# An antibody Fv against a bacterial DUF3764 protein

A methionine sits on a strand of our target, a bacterial DUF3764 domain-containing protein, offering a flexible, greasy side chain beside a charge-studded helical surface. Our binder, an antibody Fv, reaches across both. All structures and binding outcomes here come from computation, not experiment.

Target: MFVKGTITLSKGFETWKNMVSANETKMRKIGFRIVYAGTAVGDDSQLTVIMQFDSPQALEEFKNDAELTRERIEAGVNMETAVMTPMTDLSITNVPS

Starting design: VH: EVKLLESGPGLVQPSQTLSLTCTVSGFPLNIDKVSWVRQPPGKGLEWIAAISWFGYEKYNSALKSRLSINRDTSKSQVFLKMNSLQTEDTAIYFCTRSTFFAPPIYWGPGTMVTVSS VL: DIQMTQSPPSLSASLGDKVTITCQASQDIDILLAWYQQKPGKAPRQLIRYGELLALGTPSRFSGSGSGRDFSFSISNVASEDIASYYCLQYGSGYTFGAGTKLEIK

The predicted pose of the binder on its target:
Amino acid sequence: MFVKGTITLSKGFETWKNMVSANETKMRKIGFRIVYAGTAVGDDSQLTVIMQFDSPQALEEFKNDAELTRERIEAGVNMETAVMTPMTDLSITNVPS
Amino acid sequence: EVKLLESGPGLVQPSQTLSLTCTVSGFPLNIDKVSWVRQPPGKGLEWIAAISWFGYEKYNSALKSRLSINRDTSKSQVFLKMNSLQTEDTAIYFCTRSTFFAPPIYWGPGTMVTVSS
Amino acid sequence: DIQMTQSPPSLSASLGDKVTITCQASQDIDILLAWYQQKPGKAPRQLIRYGELLALGTPSRFSGSGSGRDFSFSISNVASEDIASYYCLQYGSGYTFGAGTKLEIK
Repeated sequence: MFVKGTITLSKGFETWKNMVSANETKMRKIGFRIVYAGTAVGDDSQLTVIMQFDSPQALEEFKNDAELTRERIEAGVNMETAVMTPMTDLSITNVPS
Repeated sequence: EVKLLESGPGLVQPSQTLSLTCTVSGFPLNIDKVSWVRQPPGKGLEWIAAISWFGYEKYNSALKSRLSINRDTSKSQVFLKMNSLQTEDTAIYFCTRSTFFAPPIYWGPGTMVTVSS
Repeated sequence: DIQMTQSPPSLSASLGDKVTITCQASQDIDILLAWYQQKPGKAPRQLIRYGELLALGTPSRFSGSGSGRDFSFSISNVASEDIASYYCLQYGSGYTFGAGTKLEIK
């Protein structure tokens, strides 16, 4: 199941990306992956992310994980700006492959 | 601009069933949960129930046997039913919305429910 | 269910004082604690989330601290507009409010 997020970063994309890389093992244990992440051209503070969750339970675990929450805040994620959109399964990615 | 508005009967008799509706507007997305919270006159806040965007329901364990929560996502409405009302159920009932990562931020003005014969 | 023990139940302060309210959770909730202000006849307003993070529009004289089971909320330089009831909320497993603290200015 896909979820789109838009989030403001106070410390730029590289700091956020390093936080993600440091947490890949936890992401596998929770059961989600980042399909795409990037910032707007000309604005390194405007993150767009597309996540894929293995299950609704994985989404709840991601939402409620206190350690990831601390790490996102420390990486400069402004949690109050987060807008999360559920996406349809009728989608395409990596075309052409 | 996110807005929540509770609607309900105002006055009900003991043993009757309470039915409350929360109408949510100003959400660009329906991705988080809506909760019901009540406050008896002069007393503190008590969380009652929540329903998530995926329809996951959670209830206050002390009240669970009398509660049901439902939603109609096409109408942006959440419904609470409470059976077997008692005078102790007299309270202001709020609906509230959490953002994805945060506890309740958006609150309705509340609706007063009085349980009296 | 997680229980929250909030103290004191009431406070009386002079303008400019610093006041502190505490909440203790019945089990470890890490940083998943929020603080709310409620003025008479109004819906609660979130002041703090994640134990210490100020919500948008919260004055900097409000602060929160703690993790695990023990949390504190403080108002430095108390002002007349701070007359309200204050509640903690744990959101680690369901929601549980503390019993509340009524702040009055003497």

Numbering runs sequentially along each chain, and binder residues are marked VH or VL.

That methionine is the target's Met84. With Leu59, Phe62 and Met79, it forms a hydrophobic patch covered by VH Phe100 and Phe101 of CDR-H3. Nearby, the target's Lys63, Arg70 and Glu80 form salt bridges with VH Asp32, VL Asp30 and VL Arg49, respectively.

Each step modifies the best design so far, called the reference.

## Step 1: VH Asp32→Ala, VH Trp53→Ser, VH Phe101→Gly

The predicted effect of these swaps is a far looser hold. VH Asp32 loses the charge that pairs with the target's Lys63, VH Trp53 the ring against Pro86, and VH Phe101 its whole side chain. No reliable complex emerges, so the blame cannot be divided. The starting design remains the reference.

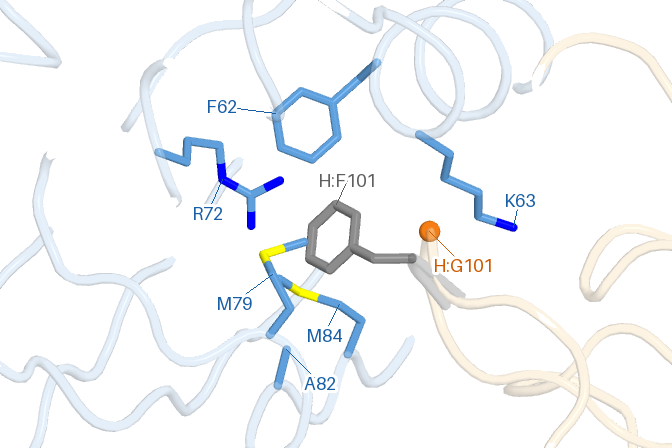
VH Phe101→Gly near the target's Phe62, Met79 and Met84, with the old side chain gray, the new residue orange and the target blue. The close-ups each come from a single predicted structure, whose polar contacts are dashed; the text counts only contacts that most of the models share.

## Step 2: VH Phe101→Leu, VL Asp30→Gln, VL Ala55→Asn

According to the prediction, this variant binds much worse than the reference. Leucine keeps VH 101 hydrophobic but changes its shape, while VL Gln30 cannot form a salt bridge with the target's Arg70. VL Ala55 only grazes Glu80 to begin with. The variant's placement is uncertain, and it is dropped.

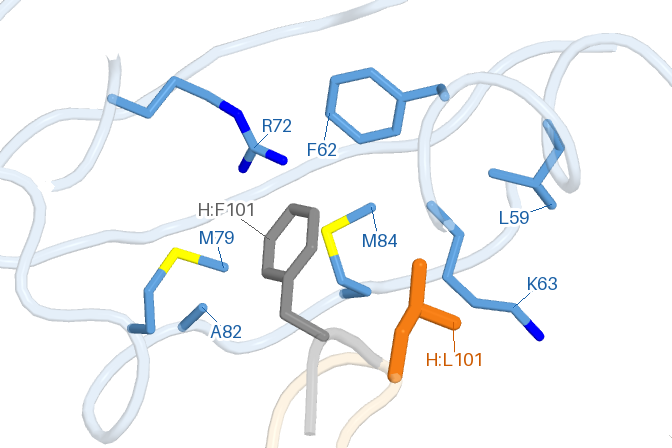
VH Phe101→Leu beside the target's Phe62, Arg72, Met79 and Met84.

## Step 3: VH Phe54→Asp, VH Phe100→Ile, VL Leu54→Phe

This form is expected to grip far less tightly. VH Asp54 puts a charge where a ring meets the target's Met1 and Leu59, and VH Ile100 removes a ring from the central patch. VL 54 is peripheral, near Glu80. Lost hydrophobic cover is a plausible cause, though no dependable structure confirms it. The reference stands.

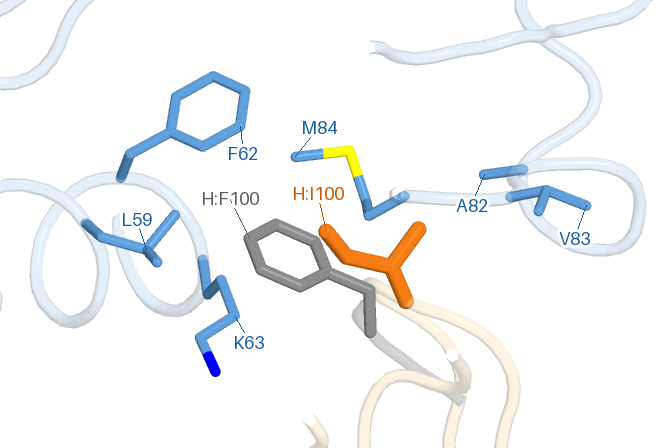
VH Phe100→Ile with the target's Leu59, Phe62, Lys63 and Met84.

## Step 4: VH Phe100→His, VH Phe101→Leu, VL Leu56→Asn

The computed verdict on this trio is strongly unfavorable. Both CDR-H3 phenylalanines change, and the smaller, more polar histidine may suit the target's Leu59 and Phe62 poorly. VL Leu56 merely brushes Glu80 in the reference. The new contacts are unresolved, and nothing carries forward.

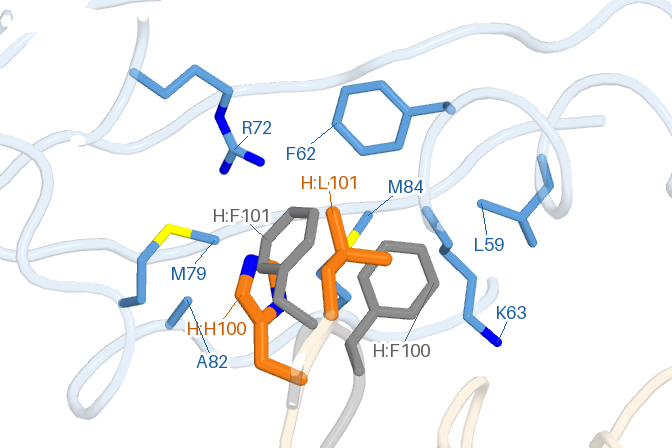
VH Phe100→His and Phe101→Leu by the target's Leu59, Phe62, Met79 and Met84.

## Step 5: VH Leu29→Ser, VL Ile31→His, VL Tyr50→Phe

In the modelled complex, this variant binds about as favorably as the reference. VH Ser29 and VL His31 only skim the target's Thr85 and Arg70, where their predecessors make firm contact. VL Phe50 keeps Thr69 and Ile73, trading Met79 for Arg70. Meanwhile, VH Asn30 gains a hydrogen bond to the Met84 backbone and VH Phe54 reaches Val3. Gains and losses may cancel, and the reference is unchanged.

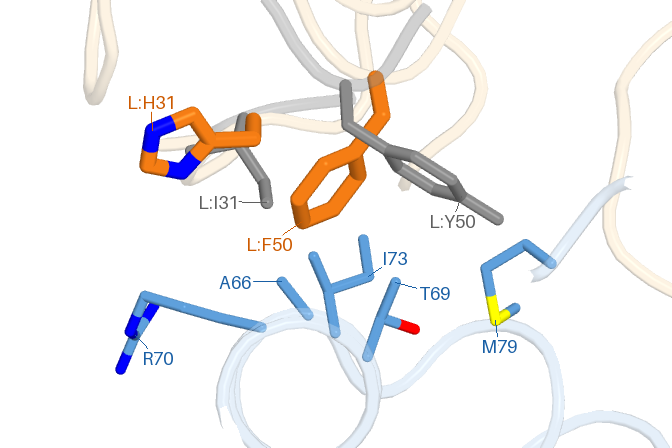
VL Tyr50→Phe and Ile31→His near the target's Thr69, Arg70 and Ile73.

## Step 6: VH Asn30→Glu, VH Tyr56→Leu, VL Asp30→Asn

These swaps give a tighter predicted hold. VH Leu56 rests against the target's Glu60, whereas the tyrosine has no steady partner. VH Glu30 lightly touches the Val83–Pro86 strand, and VH Leu29 picks up Pro86.

VL Asn30 stays against Ala66 and replaces the Arg70 salt bridge with a hydrogen bond, so that charge pair appears dispensable. VL Leu32 loosens from Ala66 and VL Tyr50 from Ile73. No swap can claim the gain alone, and all three enter the new reference.

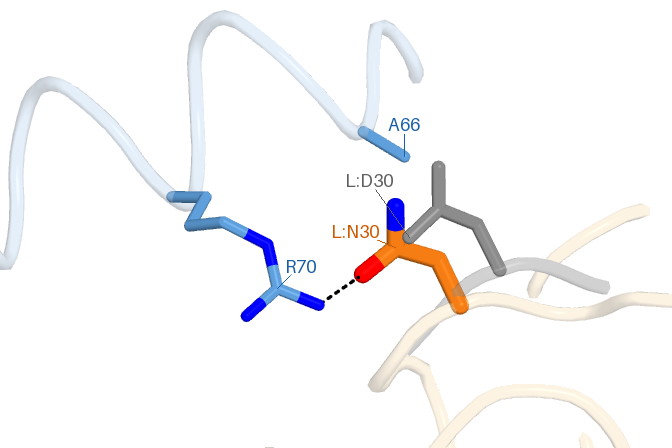
VL Asp30→Asn beside the target's Ala66 and Arg70.

## Step 7: VH Phe100→Trp, VH Phe101→Met, VH Ile105→Thr

The prediction has this variant binding much worse. VH Trp100 keeps phenylalanine's partners, but VH Met101 retains only the target's Lys63 and Met79, giving up Phe62, Arg72 and Ala82. VH 105 has no steady contact either way. The bulkier ring may fit awkwardly, and it does not take over what its neighbor releases. We keep the reference.

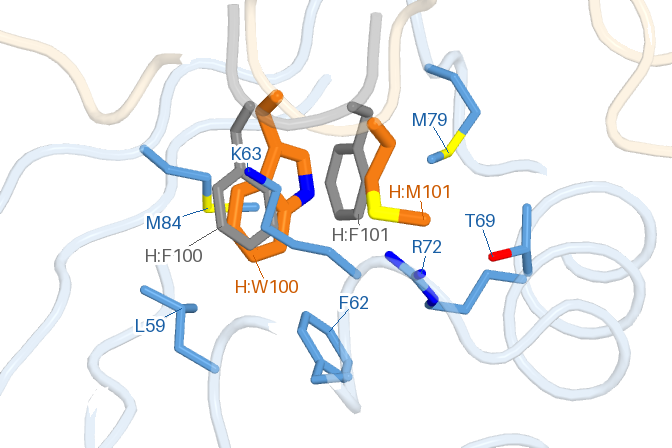
VH Phe100→Trp and Phe101→Met with the target's Phe62, Lys63, Arg72 and Met79.

## Step 8: VH Phe100→Tyr, VL Tyr50→His, VL Leu54→Val

This binder's computed grip is far weaker. VH Tyr100 adds a hydroxyl next to the bulky VH Phe101. VL His50 offers a smaller, more polar ring to the target's Thr69 and Met79, while VL Val54 trims a marginal neighbor of Glu80. Without a trustworthy structure the cause stays open, and the swaps are discarded.

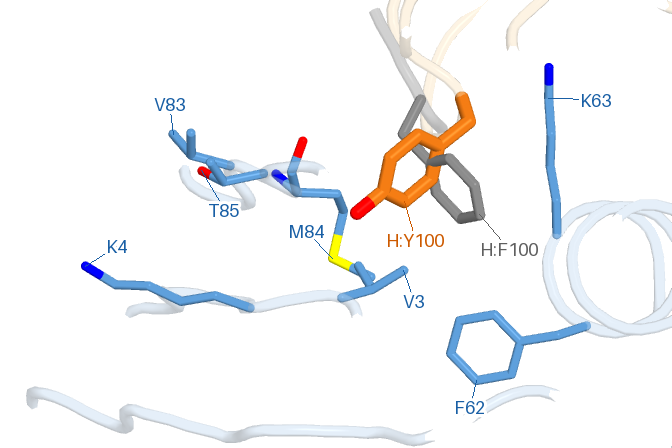
VH Phe100→Tyr, laid onto the earlier design's pose, near the target's Phe62, Lys63 and Met84.

## Step 9: VH Leu56→Pro, VH Phe100→Tyr, VH Phe101→Ile

For this combination, the predicted verdict is heavily unfavorable. Proline replaces the leucine touching the target's Glu60 and constrains the CDR-H2 backbone. VH Tyr100 now has a branched isoleucine beside it, which could crowd the patch. The model cannot settle on a placement, and the reference stays.

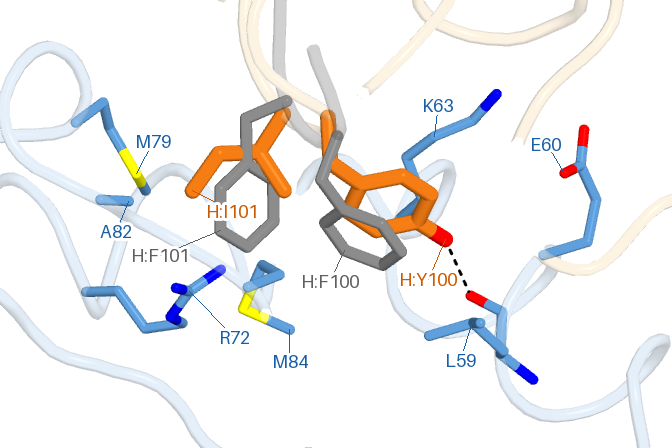
VH Phe100→Tyr and Phe101→Ile by the target's Lys63, Arg72, Met79 and Met84.

## Step 10: VH Phe54→Tyr, VH Phe101→Ala, VL Leu32→Met

In the model, this variant binds far more favorably than the reference. VH Tyr54 preserves the contacts with the target's Met1, Pro56 and Leu59. VL Met32 settles against Asn64 and Ala66, which leucine only grazes. VH Leu56 gains Pro56 and Gln57, and VL Ile31 gains Arg70.

VH Ala101 keeps only Met79, so the phenylalanine is evidently not essential despite its broad footprint. Less bulk here may let the surrounding loops seat better, although no variant isolates that effect. All three swaps join the reference.

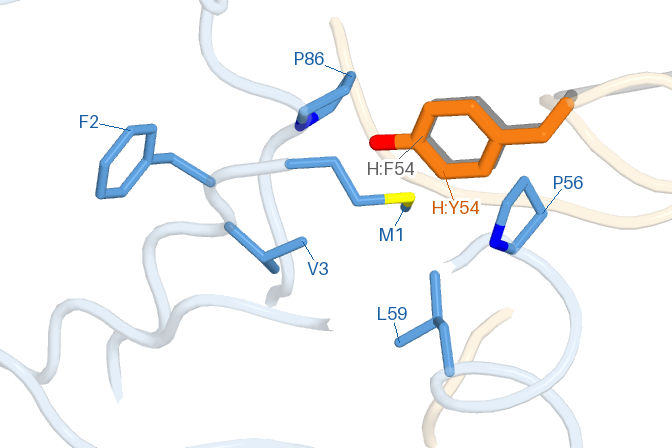
VH Phe54→Tyr with the target's Met1, Pro56 and Leu59.

## Step 11: VH Leu56→Phe, VH Phe100→Leu, VL Gly92→Tyr

The expected effect is a much looser hold. VH Leu100 leaves neither central position with a ring for the target's Phe62 and Met84. VH Phe56 adds bulk by Pro56 and Gln57, as does VL Tyr92 near Asn64. Lost cover or crowding could be responsible, but the structure is too uncertain to tell. None is kept.

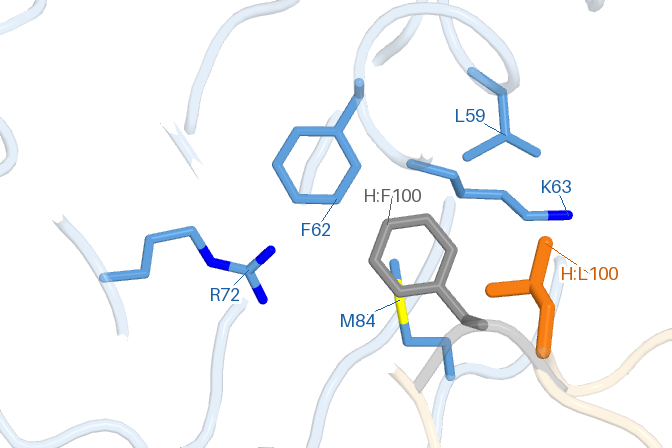
VH Phe100→Leu near the target's Leu59, Phe62 and Met84.

## Step 12: VH Ile31→Pro, VL Tyr50→Gly, VL Tyr91→Asp

This variant is predicted to bind far worse. In the reference, VH Ile31 nestles among the target's Val3, Leu59 and Met84–Pro86, with a backbone-to-backbone hydrogen bond to Met84. Proline lacks an amide hydrogen and could disturb that pairing. VL Gly50 removes the ring covering Thr69, Ile73 and Met79, and VL Asp91 adds charge near Asn64. No convincing complex results, so the reference holds.

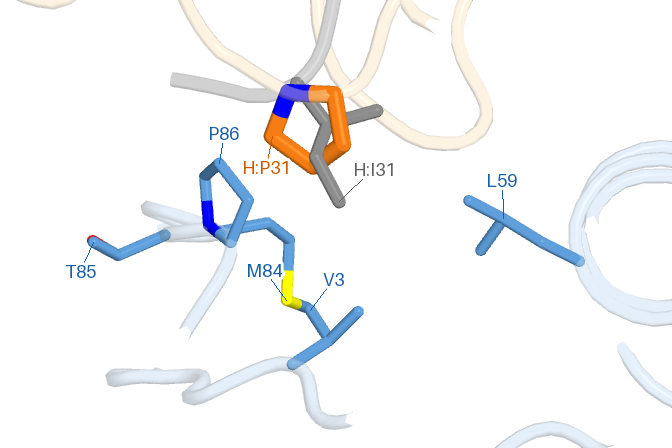
VH Ile31→Pro beside the target's Val3, Leu59, Met84 and Pro86.

## Step 13: VH Ala101→Met, VL Met32→Phe, VL Gly92→Ala

The modelled grip of this form is much weaker. Yet VH Met101 adds the target's Ala82, and VL Phe32 adds Asp65. VL Ala92 loses a faint touch on Asn64. Farther away, VH Leu29 and Ile31 give up some packing along the strand, though Leu29 gains a backbone hydrogen bond to Thr85. Added bulk may shift the binder, but the contacts do not clearly explain so large a drop. The reference stays.

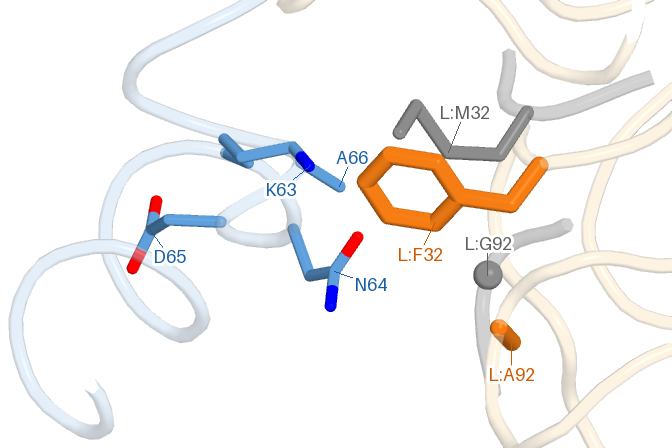
VL Met32→Phe and Gly92→Ala near the target's Asn64, Asp65 and Ala66.

## Step 14: VH Lys33→Glu, VH Phe100→Tyr, VH Ala102→Ser

The computed verdict here is favorable. VH Tyr100 leaves the target's Leu59, keeps Phe62, Lys63 and Met84, and extends to Met79, Ala82 and Arg72, hydrogen-bonding to the arginine. This is largely the territory VH Phe101 once covered. Alanine at VH 101 may provide room that tyrosine lacks in steps 8 and 9, though other swaps cloud that comparison.

VH Glu33 removes a like-charge encounter with the target's Lys63 but creates one with Glu60, whose salt bridge passes from VH Lys33 to VH Lys58. VH Ser102 makes no steady contact. All three swaps carry forward.

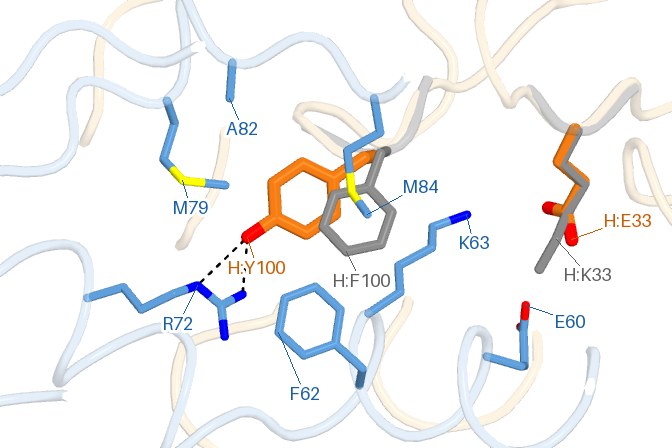
VH Phe100→Tyr and Lys33→Glu with the target's Glu60, Lys63, Arg72 and Met84.

## Step 15: VH Ile31→Trp, VH Leu56→Asp, VH Tyr100→Asp

In the predicted complex, this variant binds far less favorably. VH Asp100 hardly reaches the target's Lys63 and Met84, and loses the Arg72 hydrogen bond. VH Asp56 lets go of Pro56, Gln57 and Glu60. VH Trp31 reaches Met1 and makes a backbone hydrogen bond with Lys63, but loses the one to Met84, while VH Leu29 and Glu30 slip from the strand. These widespread losses probably explain the drop, and the reference stands.

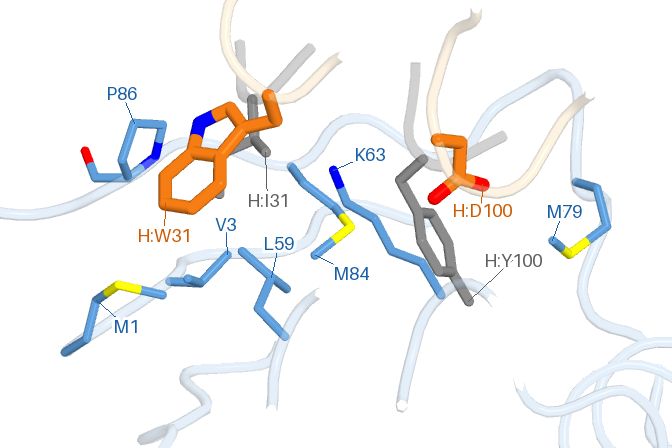
VH Ile31→Trp and Tyr100→Asp by the target's Met1, Lys63, Met84 and Pro86.

## What this target wants

The best design comes from step 14, with a confidently modelled interface and far better predicted binding than the start. It combines the swaps of steps 6, 10 and 14.

Final design: VH: EVKLLESGPGLVQPSQTLSLTCTVSGFPLEIDEVSWVRQPPGKGLEWIAAISWYGLEKYNSALKSRLSINRDTSKSQVFLKMNSLQTEDTAIYFCTRSTYASPPIYWGPGTMVTVSS VL: DIQMTQSPPSLSASLGDKVTITCQASQDINIMLAWYQQKPGKAPRQLIRYGELLALGTPSRFSGSGSGRDFSFSISNVASEDIASYYCLQYGSGYTFGAGTKLEIK

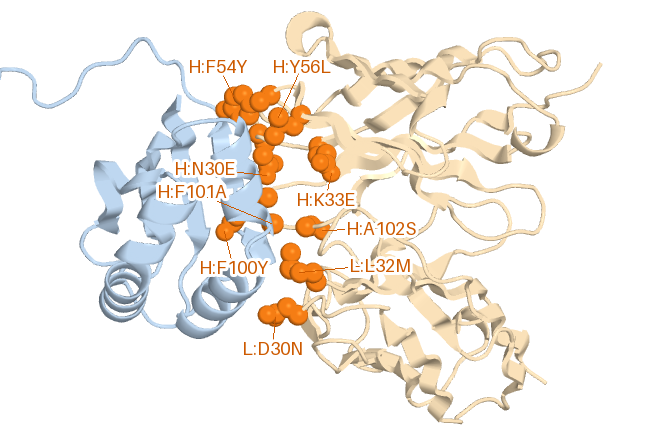
The whole final complex, with the target pale blue, the binder pale orange and side chains that differ from the start as orange spheres.

Because swaps always come in groups, single-position lessons are inferences. The predictions favor an aromatic ring at VH 100 over the target's Phe62 and Met84, best seen as tyrosine reaching Arg72 beside a small VH Ala101. They also favor VH Ile31 paired with the Met84 backbone, VH Trp53 on Pro86, an aromatic VH 54 against Met1 and Leu59, and VH Leu56 along the helix.

On the VL side, they favor a flexible Met32 by the target's Asn64 and Ala66, and tyrosine or perhaps phenylalanine at 50 over Thr69 and Ile73. Polar partners complete the rim: VL Asn30 for Arg70, VL Arg49 for Glu80 and VH Lys58 for Glu60.

The predictions discourage losing the ring at VH 100, putting aspartate on hydrophobic contacts, placing proline at VH 31 or 56, and filling VH 101 with leucine, isoleucine or methionine. On this surface, a side chain's fit with its neighbors appears to matter more than how much of the target it touches.